User: The target is a glutathione S-transferase from Pseudomonadota: MKLYDFEPAANAQRVQVFIREKDIEIPTEQLNVREGRQFSEPFTSMNPFHCVPFLELDDGTVISESISICRYLEEIYPNPALFGTTAETRAIIDMWLRRFELDGFIPMLHAVRNHVENFKGRVVPGTRTDLPQSPEMVSRGIEMGKIFLERVEPHMADNEFVAGSRFSVADITAFFTVKLTRPLEIDINSSYPAIGAWMDRMYKRRAFNI

The starting design is a 64-residue minibinder: RRFRRRNWSDDEMFDYLIDKFFGGNVDDLSDKQIKSLYLLYLFFFGDDDYETFLRFYRRWRRRR

Here is the predicted structure of the unmutated complex.
């Protein structure tokens, strides 16, 4: 199998953190997204959504989406388990993955892509469009992000990790969700101290620092 | 440094951002554009405060 990646991208970093937490090595090729290589052949045929990362299997099957790639890798490399091992733990981890992705990451990602002028023409990841940036997407995305963080704060005060007492893939997704507060200038440590303390614990993990 | 890309130096990070988002032009950046560069740095690479970022940017700029 071969991972096609671009290290600066947040979605690629989710897969790399997962690989490091598994203590595994996956053959990786860096795509030069500076030159738009993801929009040229053979990469257009392999991945018509043009997002990185994506994983090519030995039979030529292509898996995109960071969590889908991680879920495939967990089936091949089950230890340490990061998606859970029982029906209950698998469901709780998936519940938190979906909460962070849908209610935190997506609203705040759209806020960043509509806020930073340099994303003009790139407001939808993996596209090149003339869709204009929207100031309303910025304000609504920040508001939705803050509502989500307020709802999560007491949960993080009561739990060591996002899905309970054990580290999971939900912590990886949550870490990159909370990182979006930085370019949105939301002060986590003053407004959401339990989330801030959890972020500090994630930063101390080897996989998050190398 | 809390979270960093494994294979990129600070100079490579700034080279990437300037080339991709500013057309390689460092001489015309306004204070607003330097702030946008900081937000891109936070999005892609680092978690440093603005003052620390400015020290890295100014060091990088002097070599260009």

What does the site look like?

Reply: The target offers a hydrophobic patch formed by Leu109, Val112, Val116, Phe119, Leu180 and Pro183, bordered by Glu117, Arg182 and Glu185. The binder's second helix covers it, while its first helix and opening loop reach target Phe6 and Pro8. All structures and binding outcomes here are computational estimates, and none has been measured.

User: Would the Tyr16Phe variant bind better or worse than the starting design, our initial reference?

Reply: Neither; it is predicted to bind about the same, so the reference stays. In the binder's first helix, either ring rests against target Phe6, and phenylalanine also meets target Arg34. The hydroxyl appears dispensable.

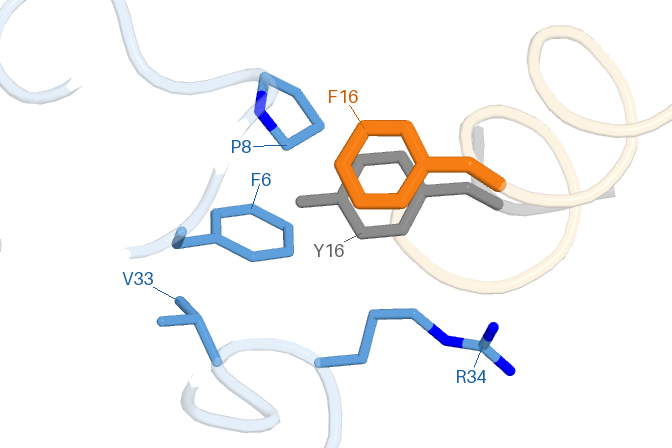
Tyr16Phe, with the old side chain gray, the new one orange, and target Phe6, Pro8, Val33 and Arg34 blue. Dashes in these pictures mark polar contacts in a single prediction; some don't hold up in repeat predictions, and the text doesn't count them.

User: How's binding affected by Arg5Leu with Ser36Asn?

Reply: Positively, in the prediction, and this becomes the reference. In the binder's opening loop, Arg5 only grazes target Glu7, whereas Leu5 settles against Glu7 and the nonpolar ring of Pro8. Second-helix Asn36 stays peripheral, like the serine. Binder Tyr16 also gains contact with target Pro8, and binder Lys32 forms a salt bridge with target Glu117. Better loop packing may help, but neither mutation is tested alone.

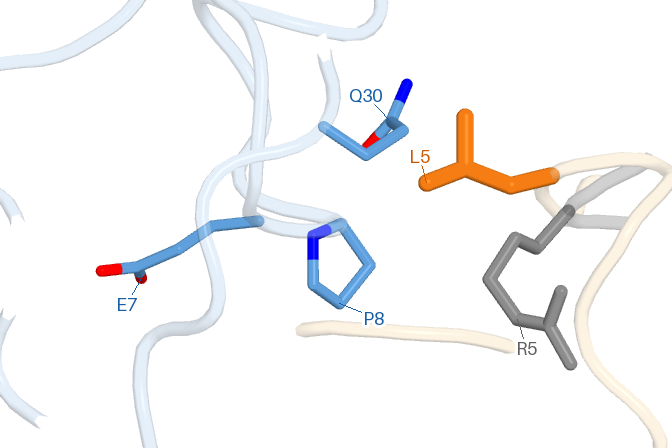
Arg5Leu beside target Glu7, Pro8 and Gln30.

User: Does Phe44Tyr weaken the interaction?

Reply: No, the modelled interaction is essentially unaffected, and the reference stands. This second-helix residue keeps its contact with target Pro8 and its backbone hydrogen bond to target Gln13. It loses target Phe119, while binder Asp19 picks up target Arg34.

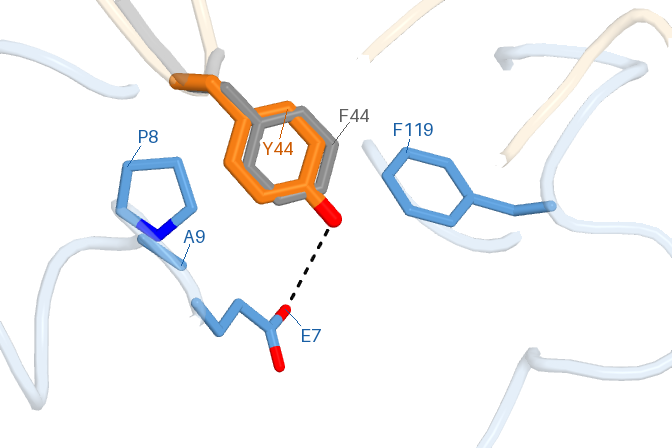
Phe44Tyr with target Glu7, Pro8, Ala9 and Phe119.

User: Which direction does binding move with Phe3Val and Asn36Glu?

Reply: Downward, by the prediction, so both are dropped. The binder's loop residue Phe3 spans target Gln13, Val17, Phe176 and Phe208; the smaller valine reaches only Phe175. Binder Glu36 meets target Val116 and hydrogen-bonds to the backbone of Glu117, but brings two negative charges together. Lost packing, repulsion or both could be responsible.

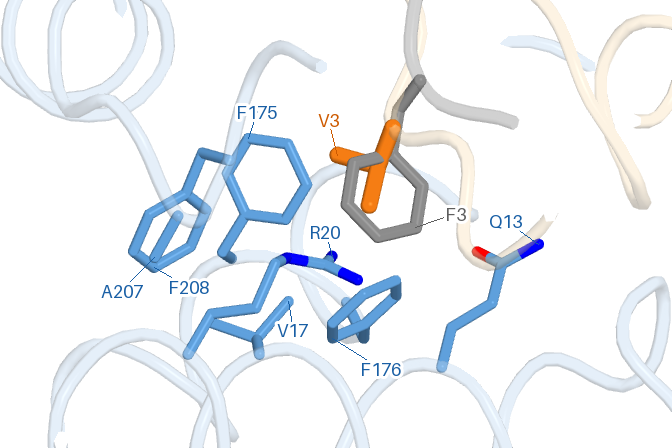
Phe3Val among target Gln13, Val17, Phe175, Phe176 and Phe208.

User: Report the expected outcome of Phe43Tyr with Phe44Tyr.

Reply: Likely comparable to the reference, which remains in place. On the binder's second helix, Tyr43 preserves the phenylalanine's contacts with target Leu109, Val112, Phe119, Leu180 and Pro183, suggesting that this pocket tolerates a hydroxyl on the ring. Binder Tyr44 again gives up target Phe119.

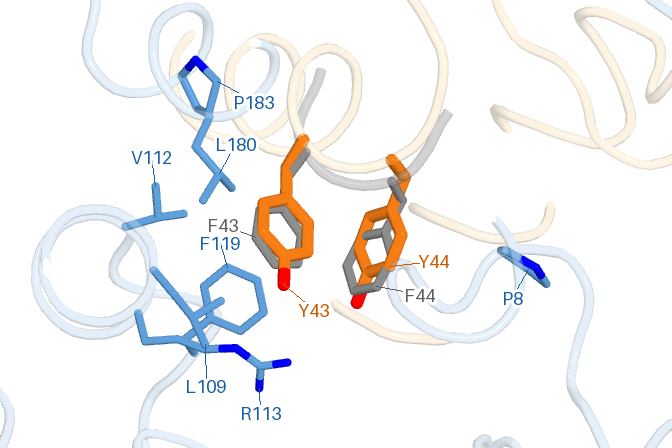
Phe43Tyr and Phe44Tyr with target Pro8, Leu109, Val112, Phe119, Leu180 and Pro183.

User: Explain briefly how Glu12Asp with Leu39Ile changes binding.

Reply: The pair leaves predicted binding as is, and is not kept. Binder position 12, in the first helix, has no lasting target contact either way. Second-helix Ile39 covers target Val116 and Pro183 just as leucine does, as befits a similar hydrophobic side chain. The salt bridge from binder Lys35 to target Glu185 disappears without evident cost.

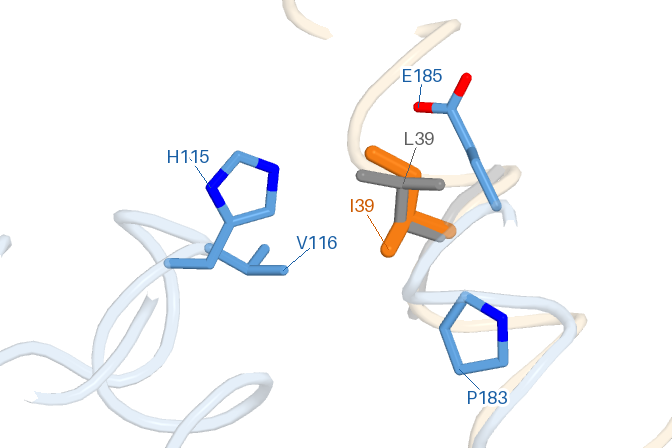
Leu39Ile near target His115, Val116, Pro183 and Glu185.

User: Would a variant with Asp15Gln and Phe44Ile bind better or worse?

Reply: Far worse than the reference, as computed, and it is discarded. In the reference, first-helix Asp15 has no stable target partner, while binder Phe44 touches target Pro8 and Phe119. The variant cannot be placed reliably on the target, so there are no new contacts to explain the drop. A beta-branched isoleucine may fit poorly where a flat ring sits, but Asp15Gln could contribute.

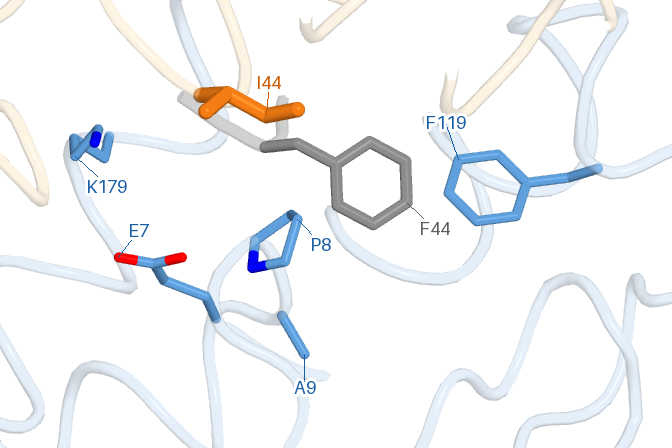
Phe44Ile with target Glu7, Pro8, Ala9, Phe119 and Lys179.

User: How's binding affected by Asp15Leu with Lys32Glu?

Reply: Negatively, according to the prediction, so neither carries forward. Reversing the charge at second-helix position 32 replaces a salt bridge to target Glu117 with two neighboring acids, a plausible penalty. Binder Leu15 makes no persistent contact, though its effect cannot be separated, and binder Leu5 loses target Pro8.

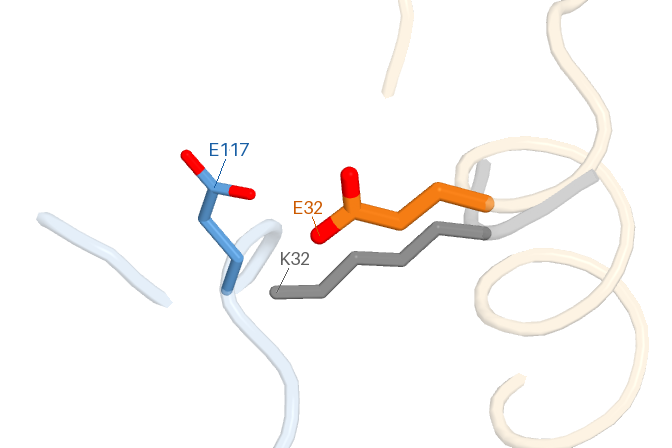
Lys32Glu beside target Glu117.

User: Does Leu39His weaken the interaction?

Reply: Yes, it is predicted to, so leucine stays. Binder His39 retains target Pro183 and adds a hydrogen bond to Glu185, but leaves Val116. Since leucine and isoleucine both cover that valine and fare alike, hydrophobic packing seems worth more here than the new polar bond.

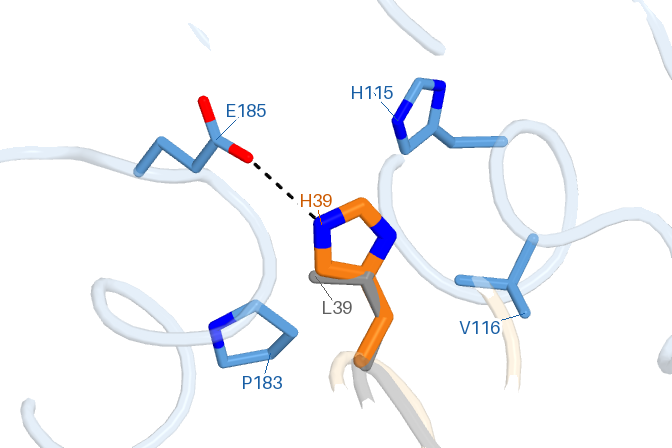
Leu39His near target His115, Val116, Pro183 and Glu185.

User: Which direction does binding move with Asp15His and Leu40Ile?

Reply: Downward in the model, leaving the reference unchanged. Second-helix Leu40 lies against target Val116, Asn118 and Phe119; isoleucine, branching closer to the backbone, misses Phe119. Binder His15 merely brushes target Arg34. The lost packing may matter, but all the Asp15 replacements so far occur in poorer designs, so losing that aspartate is also suspect.

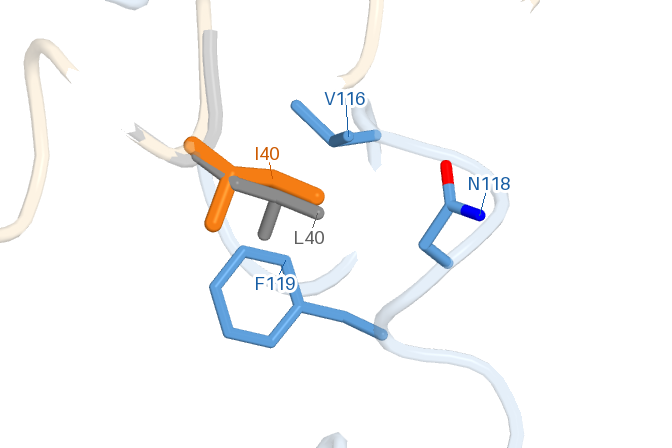
Leu40Ile with target Val116, Asn118 and Phe119.

User: Report the expected outcome of Asn7Tyr.

Reply: Likely comparable to the reference, so it is not adopted. The binder's loop residue Asn7 has no regular partner, whereas Tyr7 leans on target Glu7, and the backbone at binder positions 6 and 7 hydrogen-bonds to it. Binder Tyr16 and Phe44 both lose target Pro8, perhaps cancelling the gain.

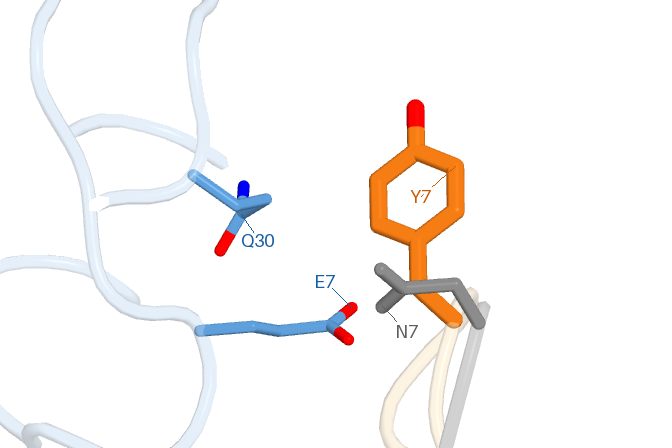
Asn7Tyr beside target Glu7 and Gln30.

User: Explain briefly how Phe21Ala with Phe44Ser changes binding.

Reply: The pair erodes predicted binding and is set aside. First-helix Phe21 contacts target Asn118 and Phe119, with a backbone hydrogen bond to Asn118; alanine hardly reaches Asn118, and neighboring binder Lys20 and Phe22 lose contacts too. Binder Ser44 keeps target Pro8 and Gln13 and adds a hydrogen bond to the Pro8 backbone, but loses Phe119. Removing two large rings probably costs packing, though each mutation's share is unknown.

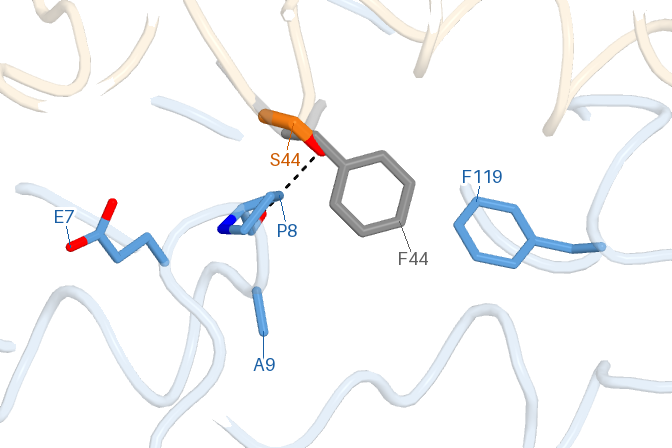
Phe44Ser with target Glu7, Pro8, Ala9 and Phe119.

User: Would a variant with Glu12Lys and Phe43Val bind better or worse?

Reply: Worse than the reference, by prediction, so it is not retained. Of the target pocket that binder Phe43 fills, valine touches only Pro183. Binder Lys12 stays off the interface, binder Lys20 gains target Arg34, and binder Lys35 loses its salt bridge. The underfilled pocket is the likeliest cause, although the charge reversal cannot be excluded.

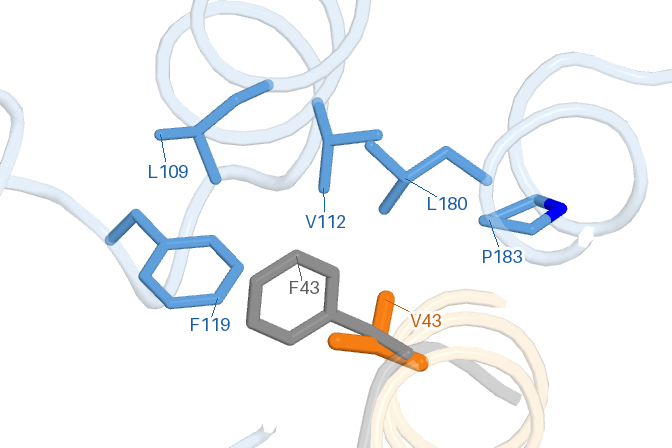
Phe43Val among target Leu109, Val112, Phe119, Leu180 and Pro183.

User: How's binding affected by Phe21Tyr with Phe44Trp?

Reply: It isn't, really, in the prediction, and the reference holds. Binder Tyr21 preserves the contacts with target Asn118 and Phe119. Binder Trp44 sits on target Pro8 and Ala9, giving up Phe119 and the Gln13 hydrogen bond, while the binder's opening loop gains backbone hydrogen bonds to target Glu7. Both positions seem to accept another aromatic ring.

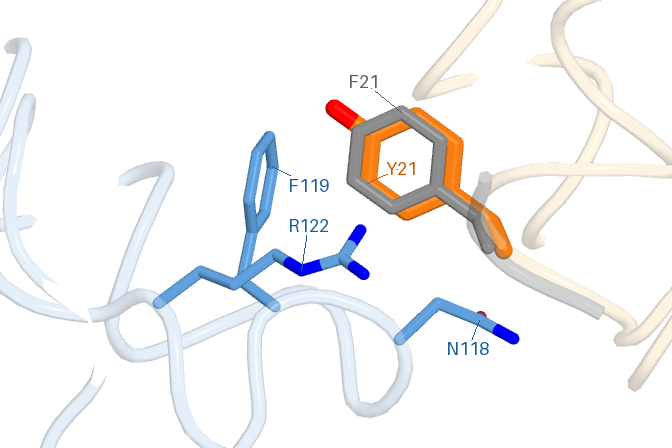
Phe21Tyr beside target Asn118, Phe119 and Arg122.

User: Does Arg6Thr weaken the interaction?

Reply: No, the predicted interaction tightens, making this the reference. Binder Arg6 only skims target Ile210, whereas the compact threonine nestles against target Glu7 and Gln13. The surrounding loop shifts: binder Phe3 trades target Gln13, Val17 and Phe176 for Asn209, and the backbone of binder Arg4 hydrogen-bonds to target Asn209 and Ile210. The gain belongs to this single mutation, probably through reseating the loop.

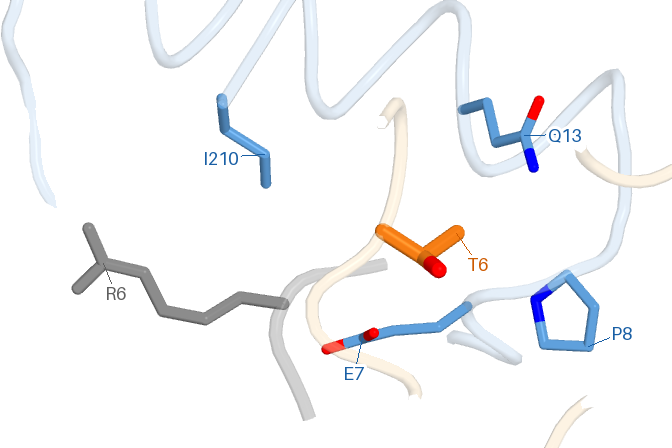
Arg6Thr with target Glu7, Pro8, Gln13 and Ile210.

User: Which design is best overall?

Reply: The one carrying Arg5Leu, Arg6Thr and Ser36Asn, predicted to bind far better than the start: RRFRLTNWSDDEMFDYLIDKFFGGNVDDLSDKQIKNLYLLYLFFFGDDDYETFLRFYRRWRRRR

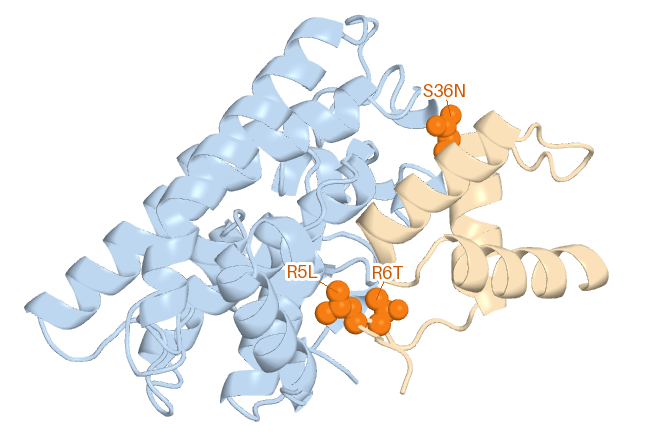
The final complex, with the target pale blue, the binder pale orange, and side chains that differ from the start as orange spheres.

User: What does this target want from a binder?

Reply: The predictions favor a hydrophobic second helix. That means an aromatic ring at binder position 43 for the target pocket around Leu109 and Leu180, another at 44, leucine or isoleucine at 39 against target Val116 and Pro183, and probably leucine at 40. First-helix rings at 16 and 21 suit target Phe6 and Phe119, respectively.

They also favor a closely seated opening loop. In the final model, binder Thr6 meets target Glu7 and Gln13, and binder Leu5 lies against target Phe175, Phe176 and Phe208. At the rim, binder Lys32 complements target Glu117.

They disfavor histidine at binder position 39. With less certainty, because the mutations come in pairs, they also argue against acids near target Glu117, small or beta-branched replacements for binder Phe3, Phe21, Phe43 and Phe44, and replacing binder Asp15.